Interviewer: The target is the Nop domain of nucleolar protein 58 from Lodderomyces elongisporus, and the binder is a nanobody.

The target sequence is: IAPNLTAMVGDLVGARFIAHAGSLTSLAKAPASTIQILGAEKALFRALKTKHDTPKYGIIYHASLVGQASGKNKGRIARTLAAKAALSVRYDCFDEERDDSDSFGLDNRGKVESRLSKLEG

The starting nanobody is: QVQLQESGGGLVQAGGSLRLSCTTSGRTGEVQIISWFRQAPGEEREFVGAIFLLNDEVYYADSVKGRFTISRDNAKNTFYLQMNSLKTEDTAVYYCAAFSVLAAATAEDAFSYWGQGTQVTVSS

Predicted complex (target, then binder):
Amino acid sequence: IAPNLTAMVGDLVGARFIAHAGSLTSLAKAPASTIQILGAEKALFRALKTKHDTPKYGIIYHASLVGQASGKNKGRIARTLAAKAALSVRYDCFDEERDDSDSFGLDNRGKVESRLSKLEG
Amino acid sequence: QVQLQESGGGLVQAGGSLRLSCTTSGRTGEVQIISWFRQAPGEEREFVGAIFLLNDEVYYADSVKGRFTISRDNAKNTFYLQMNSLKTEDTAVYYCAAFSVLAAATAEDAFSYWGQGTQVTVSS
Repeated sequence: IAPNLTAMVGDLVGARFIAHAGSLTSLAKAPASTIQILGAEKALFRALKTKHDTPKYGIIYHASLVGQASGKNKGRIARTLAAKAALSVRYDCFDEERDDSDSFGLDNRGKVESRLSKLEG
Repeated sequence: QVQLQESGGGLVQAGGSLRLSCTTSGRTGEVQIISWFRQAPGEEREFVGAIFLLNDEVYYADSVKGRFTISRDNAKNTFYLQMNSLKTEDTAVYYCAAFSVLAAATAEDAFSYWGQGTQVTVSS
């Protein structure tokens, strides 16, 4: 039901995002920084209590593009992917002229793949 | 650039109730959590509770669970801390703070925006 989000993060991660946000509309309204850490709320609250480092990613960790990144680059890729996922889910939810294709999402996925290639050298 | 202003502090007898307000303004779109902290004289700042803005999930410190409630009014850009069954050990300056993962290097630095605080004094 969200083809451009699915193109970015896959069916399973996309479904988990929507379920965790409560609806597609709620997810589409979330900023990229929220999408980056979605699902890590308990770890985040624990970090607030103990003054430890905050989590860099939540459910998004399981997206294939984050999995492809080396450990040192996973955080930067998760941030980039979250930004493009936010654009893609907003497109799925709010763009009046869209068809049901995943072409917008696939284009944005290519941009994340390009960044990953540059970071990995 | 998020501004936070607490209000509603004051003197209250033990067993009483008080509601604190935290009014937010500015560029709030990158904020993920609004949290309440408190600091008693001579002590380190203590986490009280927090609300996750996407889904209104709330989390409380054990010392206040069951007595304090966090809520929000989106029309007024305001967050509330309802404090019931107050004890003398609840006496502190109470702060609201905004967390953004984009600002975070550590958990303490992750709260990039802080109010000035409001004094709550619970007398016996």

What is the site like?

Designer: It is mostly helical, with hydrophobic target residues such as L38, L44, F45 and L48 alongside polar ones and a loop spanning K51 to K56. Numbering is sequential along each chain, not by an antibody scheme. All structures and effects on binding here are computed, not measured.

Interviewer: I'm tempted to drop the nanobody variant with A104L and A107P. Would I miss a better binder?

Designer: No, predicted binding is about the same, so the starting design stays. L104 only grazes target R79. Proline lacks a backbone NH, and position 107 trades its backbone hydrogen bond with target H52 for one to T54, while resting against target K56 in a shifted pose.

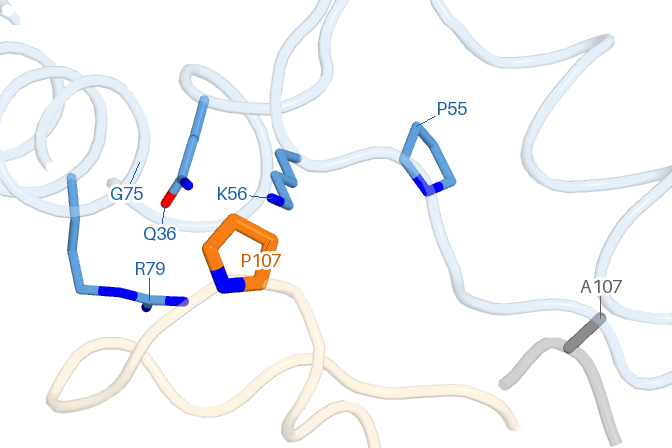
A107P near target P55 and K56, with the old binder overlaid on the new pose, the old side chain gray, the new orange and target residues blue. The close-ups each come from a single predicted structure, whose polar contacts are dashed; the description keeps to bonds found in a majority of the models.

Interviewer: Following I33L, how does the binder compare with the start?

Designer: It is predicted to bind slightly better, and the change is kept. Both side chains at this CDR1 position meet target L44 and L48, so leucine's different branching may simply fit that hydrophobic patch better.

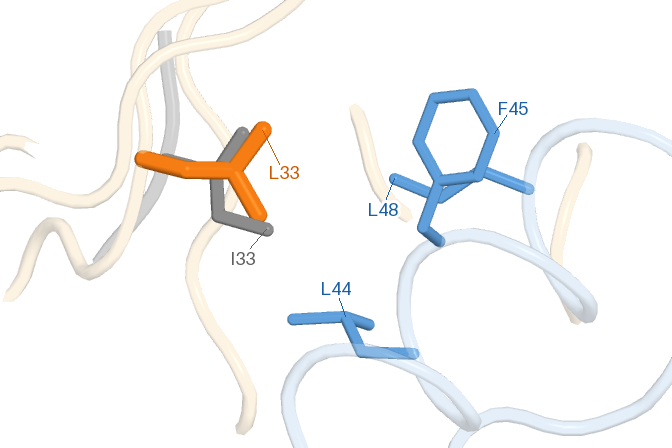
I33L beside target L44, F45 and L48.

Interviewer: Do E30D, V101G and E108R leave affinity intact?

Designer: Predicted affinity actually increases, and all three carry forward. In CDR3, G101 gives up valine's packing against target S33 and I37, while R108 finds no steady partner. D30 in CDR1 just brushes target P31. Binder F52 gains contact with target T34 and I37, so a trimmer CDR3 may let other loops settle, but no single change can take the credit.

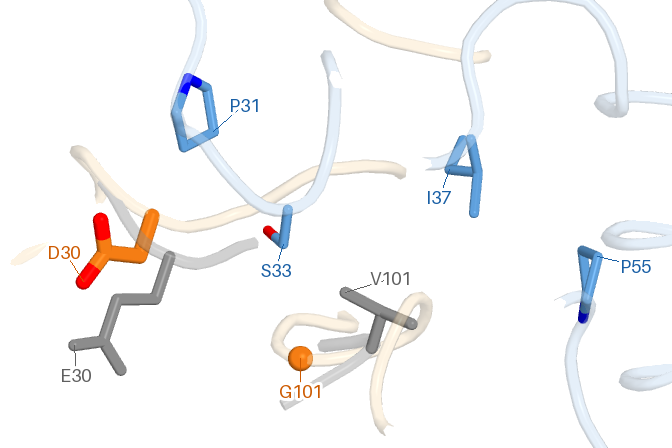
V101G and E30D with target P31, S33 and I37.

Interviewer: Would I lose a better binder by dropping F52K, L54S and F99W?

Designer: No, drop them; predicted binding falls sharply, and the nanobody cannot be placed reliably. In CDR2, F52 covers target T34, I37, E41 and L44, and L54 sits against target A21 and L38, among others. F99 meets target L48. Putting a charge and a small polar group on largely hydrophobic surfaces is a plausible cause, though the bulkier tryptophan may contribute.

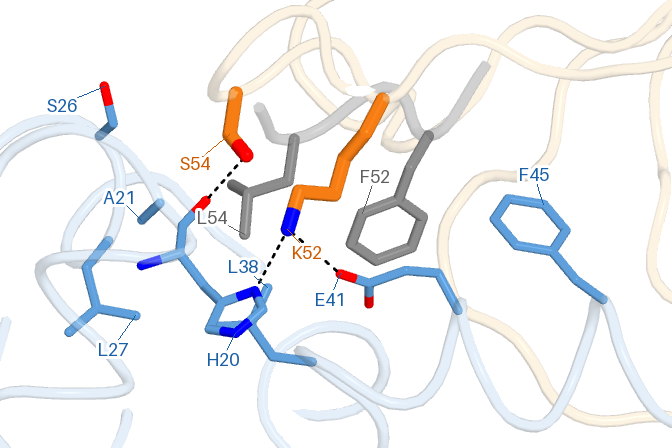
F52K and L54S with target A21, L38, E41 and F45.

Interviewer: How do E57T, L102S and A103G compare with the best design so far?

Designer: Modelled binding is worse, so they are left out. T57 removes a negative charge close to target E41, which ought to help. But position 102 loses target L44 and T54, and position 103 loses target S33, Q36 and I37. The pose shifts, and those CDR3 losses probably outweigh the relief.

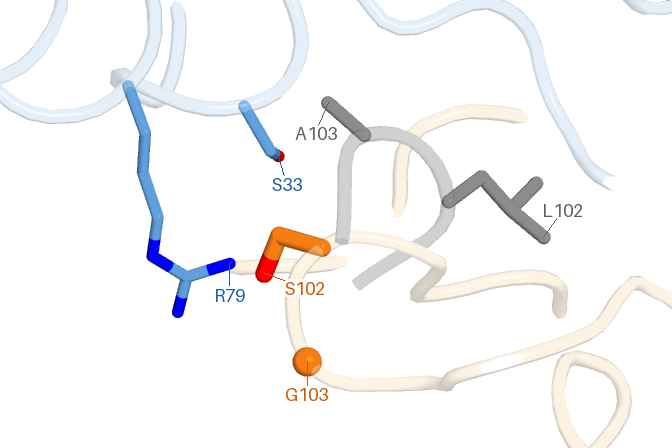
L102S and A103G near target S33 and R79, with the old binder overlaid on the new pose.

Interviewer: Does D30I leave affinity intact?

Designer: Yes, computed affinity holds, but without a gain D30 stays. Either residue only skims target P31, which may explain why swapping a charge for a hydrocarbon matters so little.

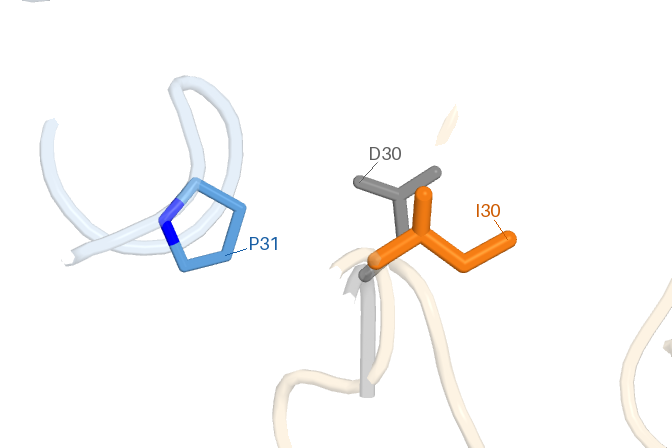
D30I beside target P31.

Interviewer: Suppose I drop N55T, A105E and A107P. Am I missing a better binder?

Designer: Yes, keep them; predicted binding improves slightly. T55 still grazes target H20, and P107 has no steady contact. E105 comes just within reach of target R76 and R79. Charge attraction or a proline-stiffened CDR3 could help, but these faint contacts don't settle it.

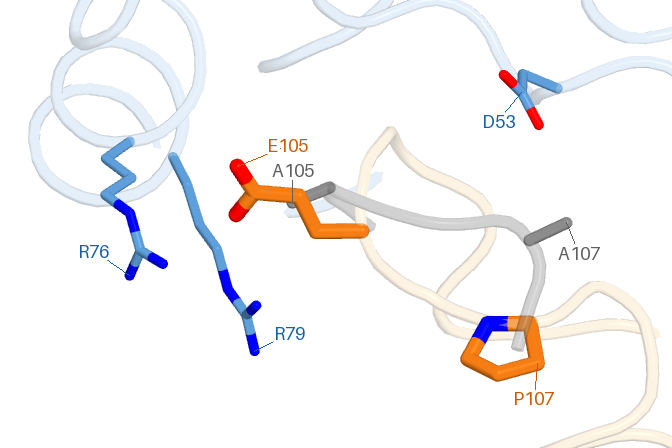
A105E and A107P with target D53, R76 and R79.

Interviewer: After Q32S, A50L and L102Y, how does binding compare?

Designer: It is predicted to be comparable, so the best design so far stands. S32 retains a hydrogen bond to target S33, while L50 touches target F45 more lightly than alanine does. Y102 leaves target L44 and T54 for S33, Q36 and R79. The pose shifts and binder L33 loses its hydrophobic contacts, so gains and losses seem to cancel.

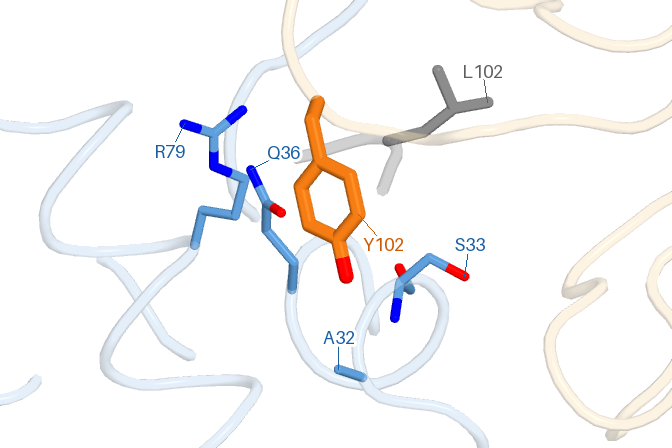
L102Y near target S33, Q36 and R79, with the old binder overlaid on the new pose.

Interviewer: Is affinity preserved with A104W and R108W?

Designer: Predicted affinity actually rises, and both are kept. W104 retains a backbone hydrogen bond with target P55, lies against target K56, G75 and R76, and adds a backbone hydrogen bond to target R79. W108 gives up arginine's hydrogen bond to target L48 but covers both that leucine and target K51. Broad aromatic rings suit the long side chains of lysine and arginine, which may explain the gain.

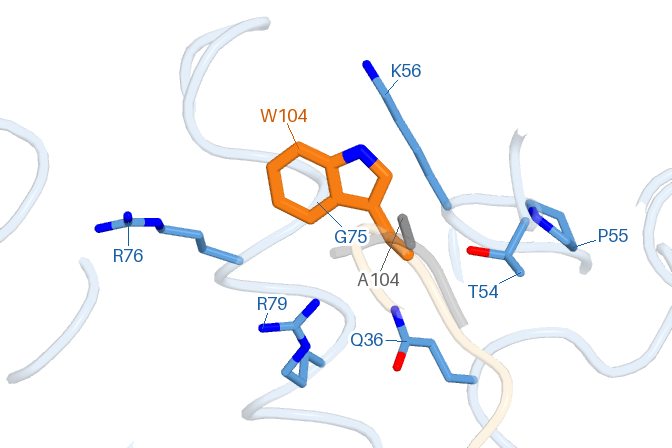
A104W among target P55, K56, G75, R76 and R79.

Interviewer: I'm inclined to drop G29F with L54F. Would that cost me a better binder?

Designer: No, drop it; computed binding is far worse. F29 hardly reaches target P31. F54 meets the same target residues as leucine: A21, S26, A30, T34 and L38. Binder F52 loses target T34, and binder Q32 its hydrogen bond to target S33. The ring at 54 may be too bulky, though losing glycine's flexibility at 29 could also hurt.

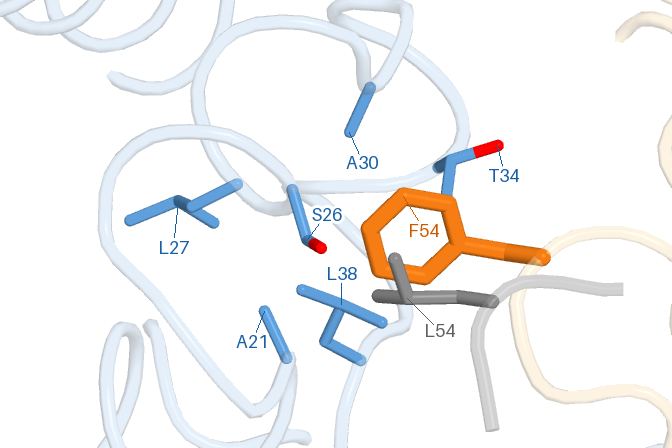
L54F among target A21, S26, A30, T34 and L38.

Interviewer: How does W108R with F111M compare with the best design so far?

Designer: The prediction is probably worse, so neither is kept. R108 forms a salt bridge with target D53 but surrenders the packing against target L48 and K51. Neither residue at 111 makes steady contact.

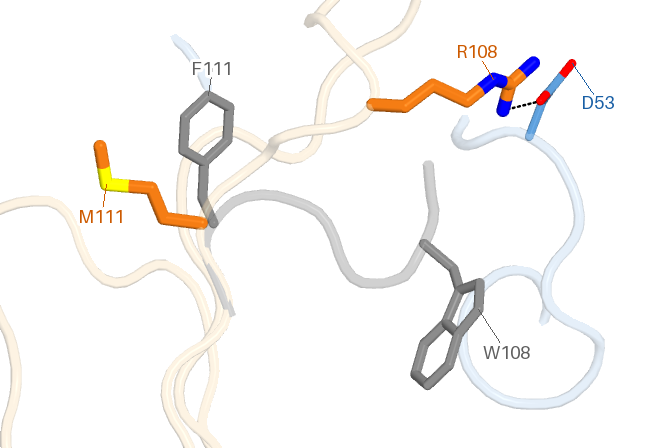
W108R and F111M with target D53, the old binder overlaid on the new pose.

Interviewer: Does W108R alone leave affinity intact?

Designer: No, predicted affinity drops, and W108 stays. Here arginine still reaches target L48 and K51, but brings its positive charge close to that lysine. Binder W104 also loses its hold on target P55 and K56. This variant isolates position 108, where tryptophan probably supplies packing without repulsion.

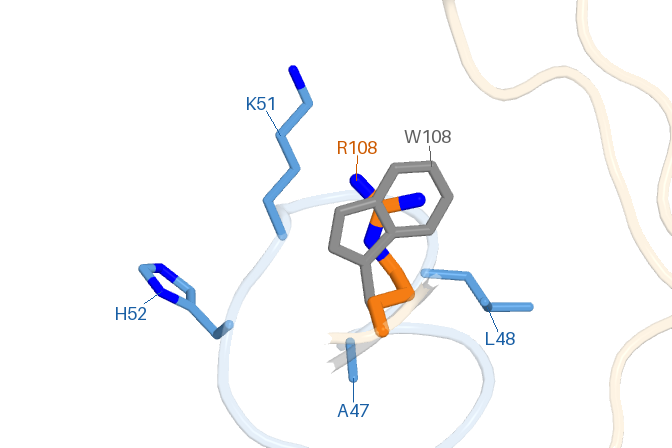
W108R beside target A47, L48, K51 and H52.

Interviewer: Would dropping Y59L, A103K and W108Y mean missing a better binder?

Designer: No, drop them; modelled binding declines steeply. L59 still meets target F45, but K103 loses the backbone hydrogen bond to target T54, and Y108 has no lasting contact. Tyrosine may not substitute for tryptophan, and lysine may be unwelcome near a basic loop, but their effects cannot be separated.

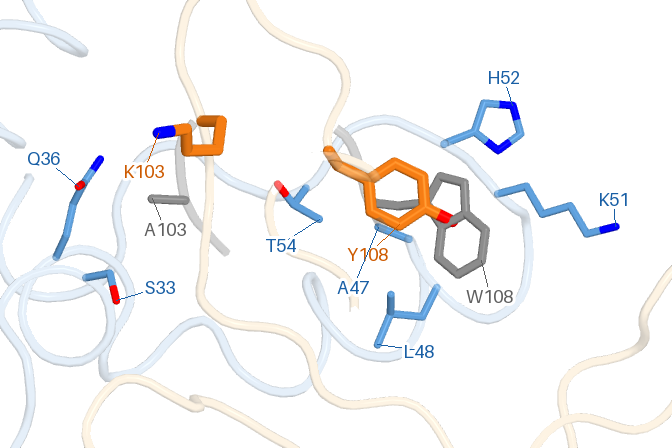
W108Y and A103K with target L48, K51 and T54.

Interviewer: Following L102S, A103S and W108P, where does binding stand?

Designer: It is predicted to be worse, so none carries forward. S102 exchanges target L44 and T54 for Q36 and R79, S103 loses the bond to target T54, and P108 keeps target K51 but not L48. The pose shifts, and the lost hydrophobic coverage is a likely cause of the decline.

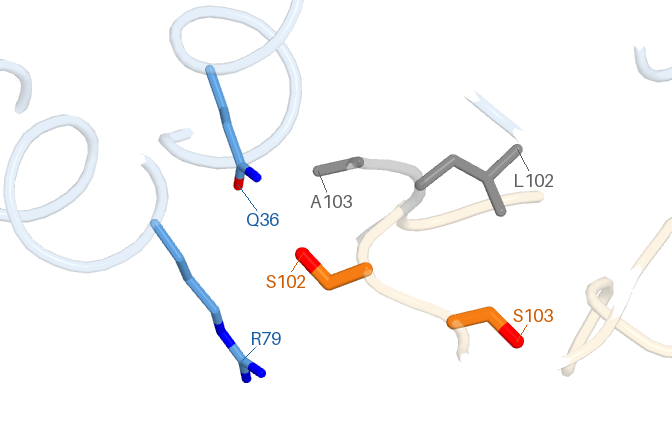
L102S and A103S near target Q36 and R79, with the old binder overlaid on the new pose.

Interviewer: Do L102S, W104L and W108P leave affinity intact?

Designer: No, computed affinity falls, and they are set aside. L104 holds none of tryptophan's contacts, S102 only brushes target R79, and P108 again meets just target K51. With three large side chains reduced and the pose shifted, CDR3 seems less well anchored.

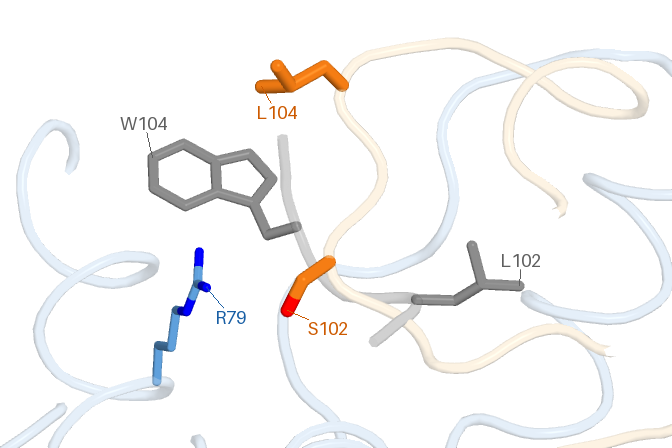
W104L and L102S near target R79, with the old binder overlaid on the new pose.

Interviewer: Which design comes out best overall?

Designer: The one carrying E30D, I33L, N55T, V101G, A104W, A105E, A107P and E108W, that last change arriving by way of arginine. It is predicted to bind far better than the start, with a confidently modelled interface.

Its sequence is: QVQLQESGGGLVQAGGSLRLSCTTSGRTGDVQLISWFRQAPGEEREFVGAIFLLTDEVYYADSVKGRFTISRDNAKNTFYLQMNSLKTEDTAVYYCAAFSGLAWETPWDAFSYWGQGTQVTVSS

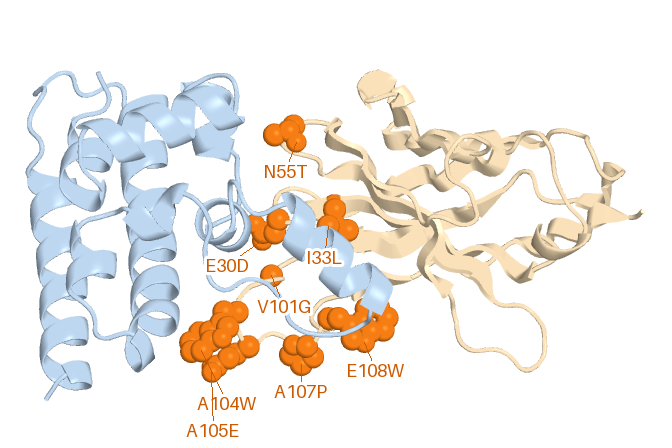
The final complex, with the target pale blue, the binder pale orange and side chains that differ from the start as orange spheres.

Interviewer: So what does this target want from a binder?

Designer: The predictions favor hydrophobic coverage of its helices: binder L33 on target L44 and L48, binder F52 across target I37, L44 and F45, binder L54 by target A21 and L38, and binder L102 on target L44. In CDR3 they favor tryptophans at 104 and 108 against the target's lysines and arginines, with the clearest evidence at 108, plus backbone hydrogen bonds to target T54 and P55. Framework E44 and D62 add salt bridges to target K51 and K49.

They disfavor arginine in place of W108. Judging from combined changes only, they also argue against a charge at binder position 52, a polar or bulkier residue at 54, serine at 102, and shrinking the tryptophans.